User: A valine sits among acidic side chains on one helix of the target, a peptidoglycan-binding domain-containing protein from Streptomyces. How does this 72-residue minibinder meet that surface?

Target: MNTGLGPAGSVDDAPVLARGDRGNNVLDLQRRLRTAGIGTAPLDGVYGQPTEAAVQNYQALRGIRTDPSGVYGPDTRAVLEAET

Starting design: SLSEAQLQEIARETRKKAEKMTIPQLARSVETIVGKAKEAKRRGDTDAHQMYLQMLITTMEVLKEARAAAAQ

The predicted pose of the binder on its target:
């Protein structure tokens, strides 16, 4: 039987990033955070506690309350990518 | 660059308009505002860029509130 299809109409499939993630997507996030003025963001491609704190600081700086604190979700990404 | 007071006024004005919109209208507005923010950045219009970022943030808040209300 057909198990169903994914959500229709999604045009942005960018991953949510959070504590424990690593790789080029995390490094890109870290670079953008620094560009946006979060000078404490590390540049190691690892979403550890310092990256979590840097995302929290960015969310507070911009008044973003629609993603979980410290989680790089679609709303935080939309604002950060529109800024950088 | 816009002052904090100017950004707060933009947020207030944006919320008033967004609260009258349906969920599909809000979702389309988010997409439109992202495009305008990127365009303003490309042309170096710092004030417009800041304005569209604030509009984006506020519109996303209203959209989340509307979806939560509809789920109740």
């Amino acid at each position: 039987m057909n198990t169903g299809l994914g959500p229709a109409g999604s045009v942005d499939d960018a991953p949510v990033l959070a504590r424990g993630d690593r790789g080029n997507n995390v490094l890109d996030l870290q670079r953008r955070l620094r560009t946006a003025g979060i000078g404490t963001a590390p540049l190691d491609g690892v979403y550890g506690q310092p990256t979590e704190a840097a995302v929290q600081n960015y969310q507070a700086l911009r008044g973003i309350r629609t993603d979980p604190s410290g989680v790089y979700g679609p709303d935080t990404r939309a604002v950060l990518e529109a800024e950088t | 660059s816009l002052s904090e007071a100017q950004l707060q006024e933009i947020a207030r004005e944006t919320r008033k308009k967004a609260e009258k919109m349906t969920i599909p209208q809000l979702a389309r507005s988010v997409e439109t505002i992202v495009g305008k923010a990127k365009e303003a950045k490309r042309r170096g219009d710092t004030d417009a860029h800041q304005m569209y970022l604030q509009m984006l943030i506020t519109t996303m808040e209203v959209l989340k509130e509307a979806r939560a209300a509809a789920a109740q």

Advisor: Every structure and binding outcome here is computed rather than measured. The binder mainly uses helix 3, whose Leu56 and Ile57 cover that valine, the target's Val79, while its Glu61 forms a salt bridge with target Arg65.

User: In the first round, do Lys41→Tyr and His49→Glu together improve predicted binding?

Advisor: No, they make it far worse. Originally, Lys41 on helix 2 rests against target Glu83 and Thr84, and His49 on helix 3 touches Glu83 and hydrogen-bonds to the backbone of target Ala82. The variant has no reliable pose. A glutamate near Glu83 may be repelled, but either mutation could be responsible.

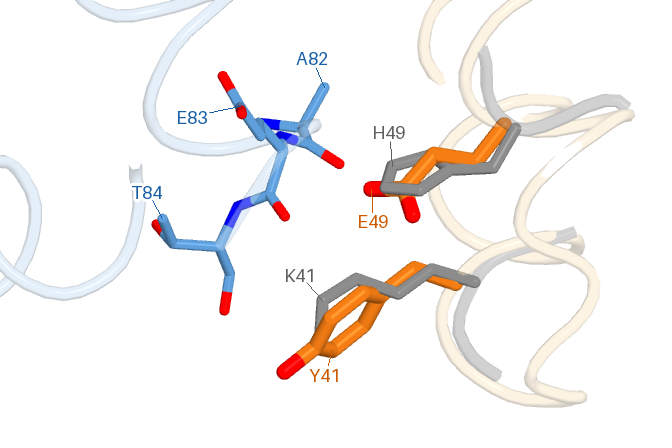
Lys41→Tyr and His49→Glu overlaid on the earlier pose, with old side chains gray, new ones orange, and target Ala82, Glu83 and Thr84 blue. Throughout, dashed lines are the polar contacts of just the one model drawn; the text goes by what most predictions agree on, which may be fewer bonds.

User: Does Leu53→Tyr retain, exceed or fall short of the starting design's modelled binding?

Advisor: It falls far short. Leu53, on helix 3, lies against target Ala82 and Glu83, and with tyrosine the binder cannot be placed confidently. The ring is probably too bulky for that space.

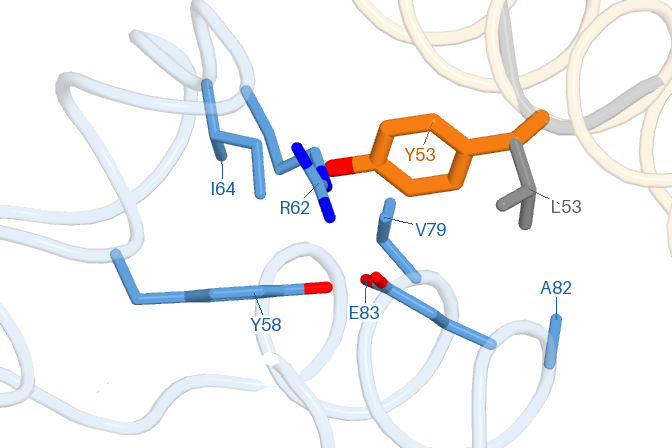
Leu53→Tyr overlaid on the earlier pose, near target Val79, Ala82 and Glu83.

User: Does Leu53→Asn make this a weaker binder?

Advisor: Yes, it is predicted to be much weaker, with no convincing complex. Asparagine is close to leucine in shape but polar, which suggests that the contact with target Ala82 and Glu83 depends on a nonpolar surface.

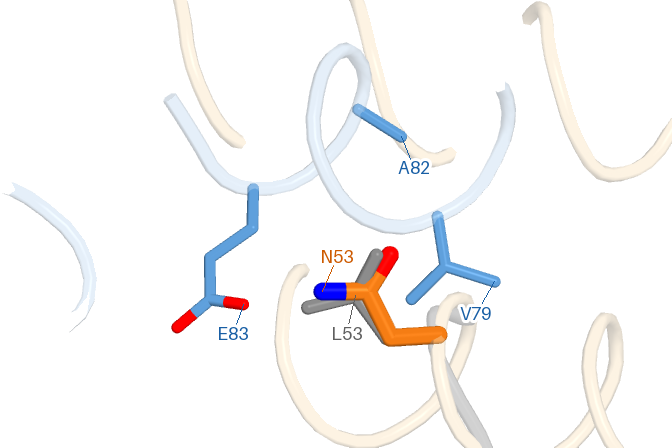
Leu53→Asn overlaid on the earlier pose, beside target Val79, Ala82 and Glu83.

User: Tell me plainly whether Ile57→Tyr helps or harms.

Advisor: It harms predicted binding. Ile57, one helical turn along, nestles against target Arg62 and Val79, whereas tyrosine leaves the pose uncertain. A compact hydrocarbon probably fits better against the valine and the arginine's carbon stem.

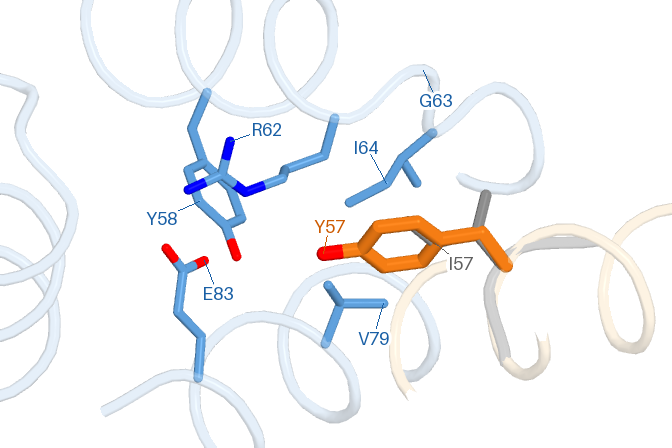
Ile57→Tyr overlaid on the earlier pose, near target Arg62, Ile64 and Val79.

User: Say we engineer Met60→Ala into the binder. Gain, loss or no real change?

Advisor: A large predicted loss. Met60, on helix 3, leans on target Asp75. Alanine's lone methyl probably cannot reach that far, and no dependable pose remains.

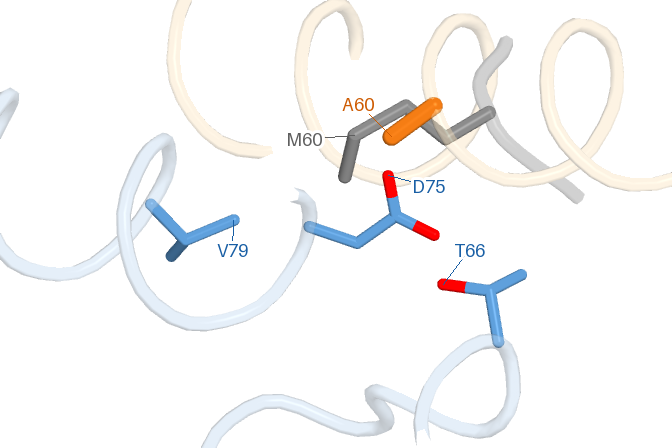
Met60→Ala with target Thr66, Asp75 and Val79.

User: Does Met60→Asn retain less affinity than the starting design?

Advisor: Yes, it is expected to retain far less. Methionine's contact with target Asp75 gives way to an unsettled complex. Asparagine can donate hydrogen bonds, but may be too short to make them here.

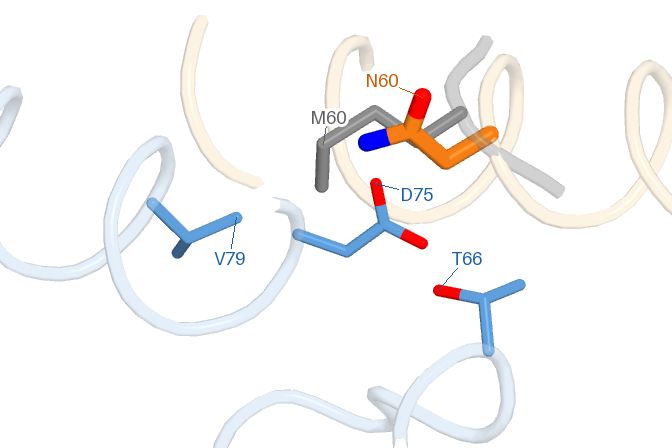
Met60→Asn beside target Thr66, Asp75 and Val79.

User: Does Met60→Tyr improve binding?

Advisor: No, modelled binding is far worse, and the binder has no clear placement. Size alone apparently cannot replace methionine against target Asp75; flexibility may matter too.

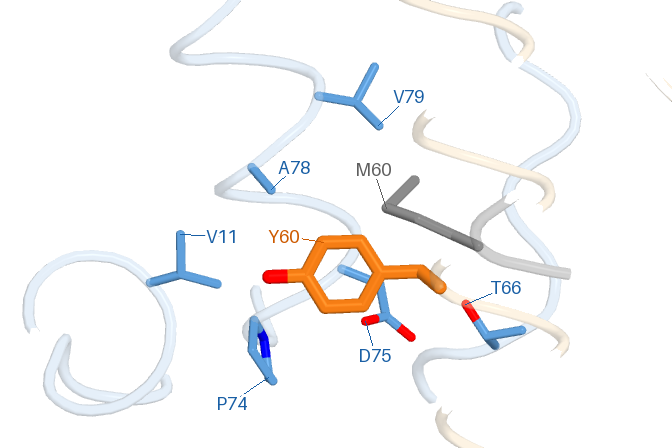
Met60→Tyr among target Pro74, Asp75, Ala78 and Val79.

User: Does Ala37→Phe match, exceed or fall short of the starting design?

Advisor: Its computed binding falls far short. Ala37, on helix 2, only grazes target Ala82, and phenylalanine yields no trustworthy pose. There may be no room for a ring in that gap.

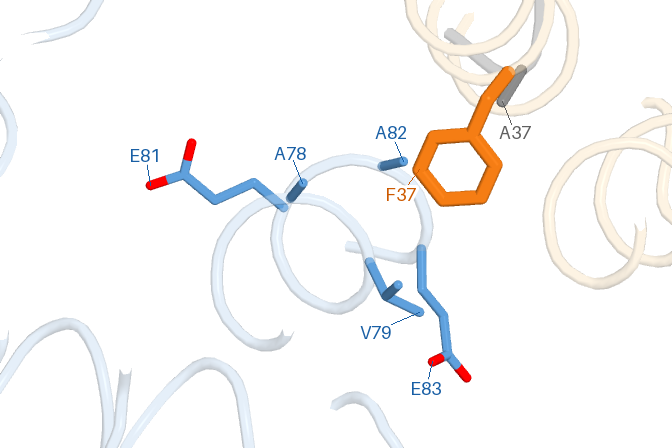
Ala37→Phe overlaid on the earlier pose, near target Ala78, Glu81 and Ala82.

User: Do Lys41→Leu and Ile57→Asp together weaken the binder?

Advisor: Yes, predicted binding is far weaker. Lys41's contacts with target Glu83 and Thr84, and Ile57's with target Arg62 and Val79, give way to an uncertain pose. Burying a charge against valine is probably costly, though this round cannot separate the mutations.

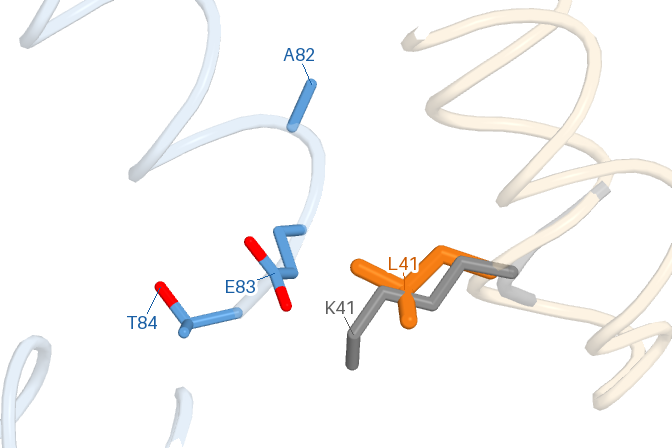
Lys41→Leu overlaid on the earlier pose, beside target Ala82, Glu83 and Thr84.

User: Plainly, does Leu53→Gln with Lys64→Ser help or harm?

Advisor: It harms modelled binding greatly, leaving no reliable complex. Lys64, on helix 3, normally lies along target Thr66 and hydrogen-bonds to its backbone. Serine may be too short for that, and glutamine too polar for Leu53's place against target Ala82 and Glu83.

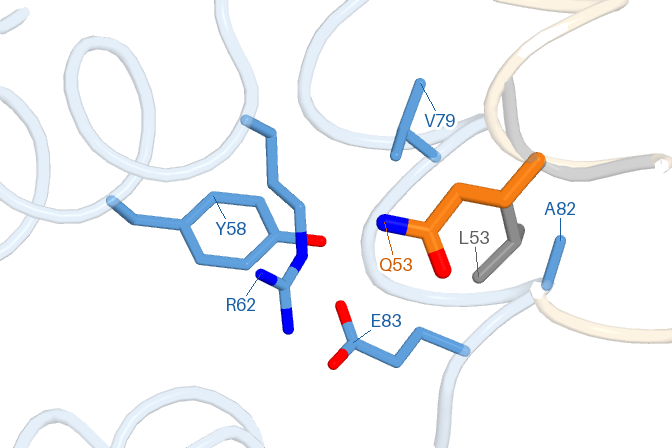
Leu53→Gln overlaid on the earlier pose, near target Val79, Ala82 and Glu83.

User: Say we introduce Val34→Ile and Met60→Arg. Gain, loss or no real change?

Advisor: A predicted gain, making this the best design so far. Arg60 keeps the contact with target Asp75, touches target Ala78, and forms salt bridges with Asp75 and target Asp12. The pose shifts: binder Arg67 also pairs with Asp12, while Lys41 leaves target Thr84 and His49 loses its bond to target Ala82. Position 34, on helix 2, makes no steady contact before or after. A long, positive side chain plausibly suits this acidic patch, but neither mutation can take sole credit.

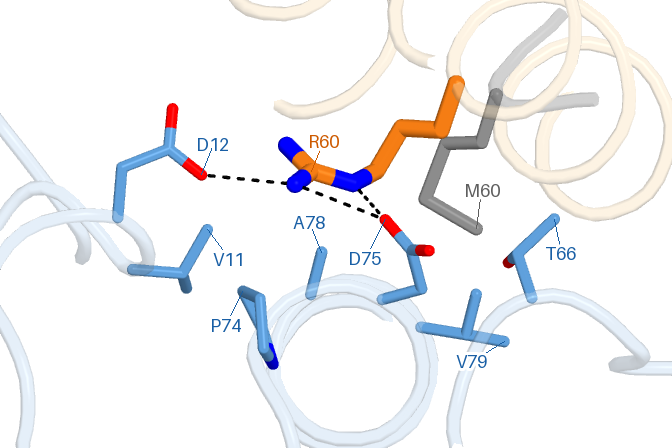
Met60→Arg with target Asp12, Asp75 and Ala78.

User: With Lys64→Gln and Arg67→Gln added, does that design retain less affinity?

Advisor: Yes, far less in the prediction, with no settled pose. On helix 3, Lys64 now has a salt bridge with target Asp75 besides its bond to target Thr66, and Arg67 has one with target Asp12. Removing both charges probably weakens the attraction to this patch.

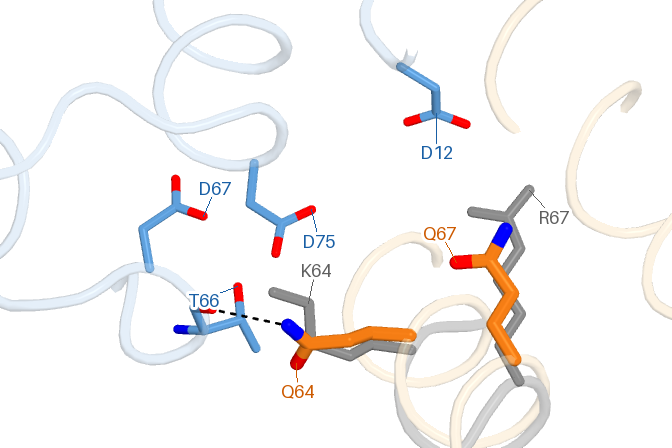
Lys64→Gln and Arg67→Gln with target Asp12, Thr66 and Asp75.

User: Does Arg60→Gln improve binding?

Advisor: Yes, predicted binding improves, and Gln60 is carried forward with Ile34. Arg60's salt bridges disappear, as does Arg67's, but glutamine rests on target Asp75 and hydrogen-bonds to its backbone. His49 also regains its bond to target Ala82. Reach and flexibility seem to matter more than charge at position 60.

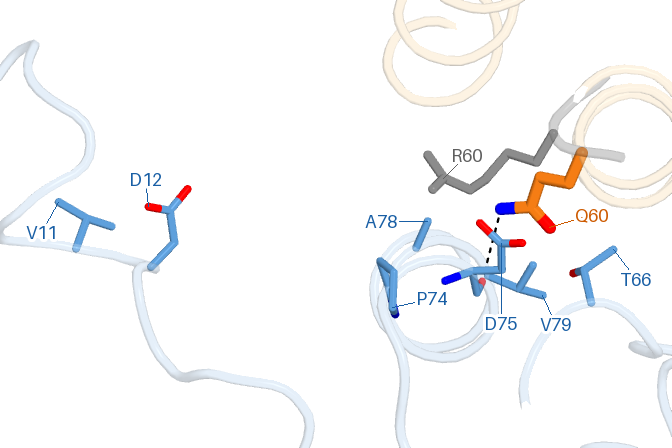
Arg60→Gln with target Asp12, Asp75 and Ala78.

User: Does Leu53→His retain, exceed or fall short of the binding of the best design so far?

Advisor: It is predicted to fall far short. Leucine's fit against target Ala82 and Glu83 is replaced by no definite arrangement. Histidine is a polar ring, so this again suggests a need for an aliphatic side chain.

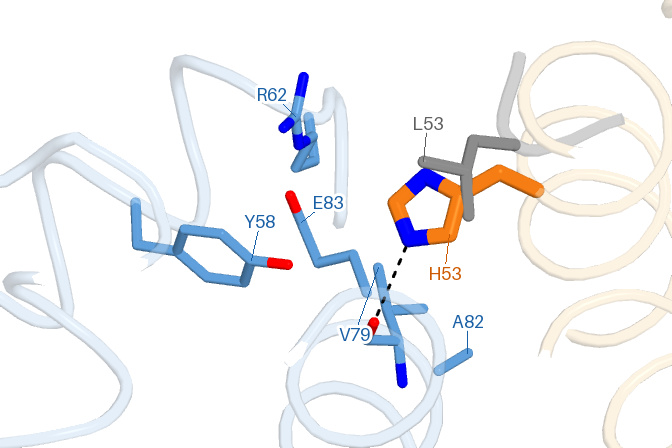
Leu53→His among target Arg62, Val79, Ala82 and Glu83.

User: Do Ile34→Leu and Lys64→Leu make it a weaker binder?

Advisor: Yes, weaker as modelled. Ile34 by now touches target Ala78, and leucine there reaches target Ala82 too. Leu64 still contacts target Thr66 but lacks lysine's hydrogen bond, and Leu53 loses touch with target Glu83. The missing bond is a plausible cause, though neither mutation is tested alone.

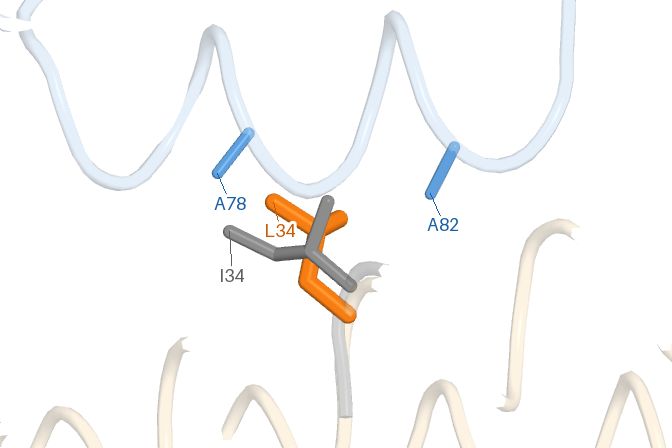
Ile34→Leu beside target Ala78 and Ala82.

User: Tell me plainly whether His49→Asn helps or harms.

Advisor: It helps predicted binding greatly and joins the best design so far. Asparagine keeps the hydrogen bond to the backbone of target Ala82 but gives up histidine's contact with target Glu83, whose backbone now bonds to binder Lys41. The smaller amide may let this end of the interface settle more closely.

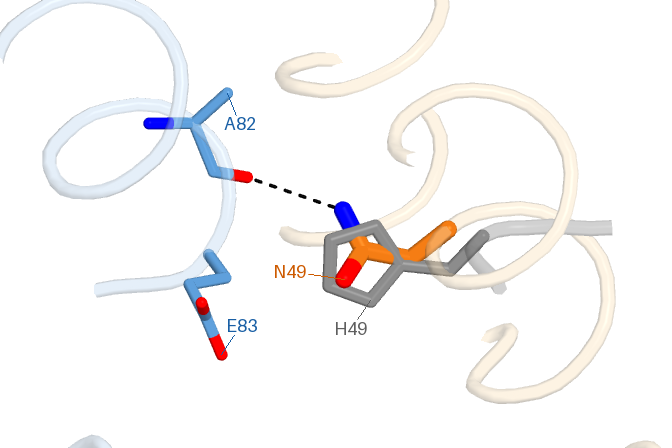
His49→Asn beside target Ala82 and Glu83.

User: Say we engineer in Lys38→Thr. Gain, loss or no real change?

Advisor: No real change is predicted, so Lys38 stays. This helix 2 lysine rests on target Ala82, which threonine only brushes, and Lys41's bond to target Glu83 is lost. The contacts do not explain why that costs so little.

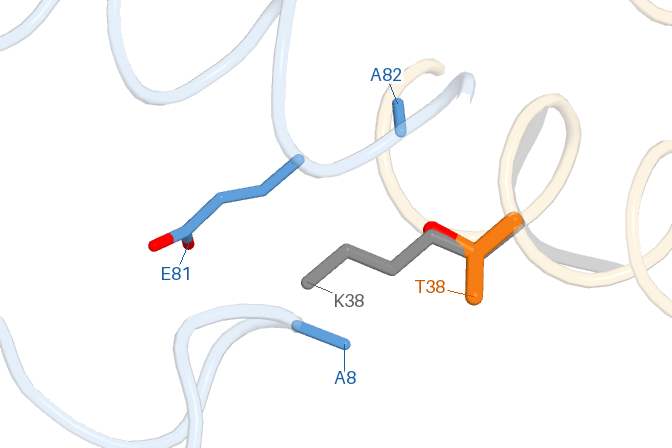
Lys38→Thr with target Ala8, Glu81 and Ala82.

User: Does Lys38→Phe retain less affinity than the best design so far?

Advisor: Yes, its expected affinity is far lower. Where lysine lies against target Ala82, phenylalanine gives no credible pose. Since threonine is tolerated, the ring's bulk is a likelier cause than the lost charge.

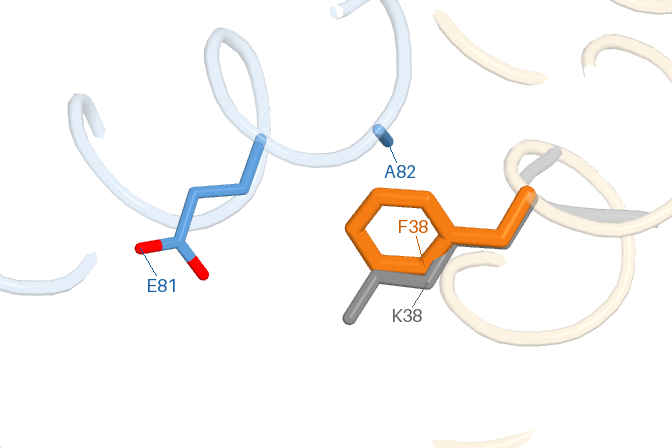
Lys38→Phe overlaid on the earlier pose, beside target Glu81 and Ala82.

User: Which design is best overall?

Advisor: The one carrying Val34→Ile, His49→Asn and Met60→Gln. Its interface is confidently modelled, and its predicted binding is far better than the starting design's.

Final design: SLSEAQLQEIARETRKKAEKMTIPQLARSVETIIGKAKEAKRRGDTDANQMYLQMLITTQEVLKEARAAAAQ

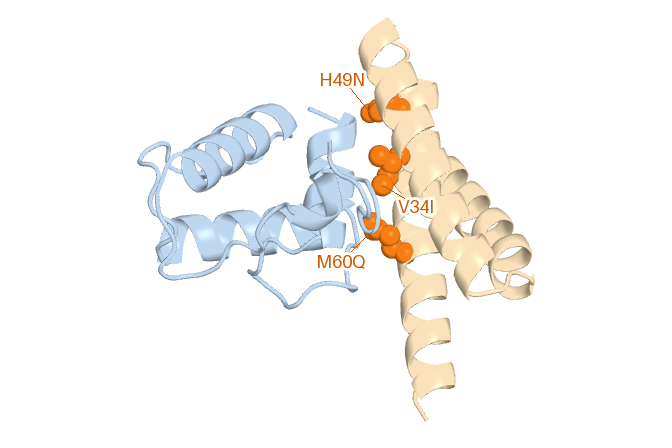
The final complex, with the target pale blue, the binder pale orange, and side chains that differ from the start as orange spheres.

User: What does this target want from a binder?

Advisor: The predictions favor an aliphatic core, with binder Leu53, Leu56 and Ile57 around target Val79, and Ile34 against target Ala78. Around that core they favor hydrogen bonds to the target's backbone: a compact Asn49 to Ala82, Lys41 to Glu83, a long, flexible Gln60 to Asp75, and Lys64 to Thr66. Binder Glu61 pairs with target Arg65, though neither it nor Leu56 is varied.

They disfavor aromatic rings at binder positions 37, 38, 53, 57 and 60, polar side chains at 53, and short ones at 60. They also lean toward keeping Lys64, although its replacements all come paired with another mutation.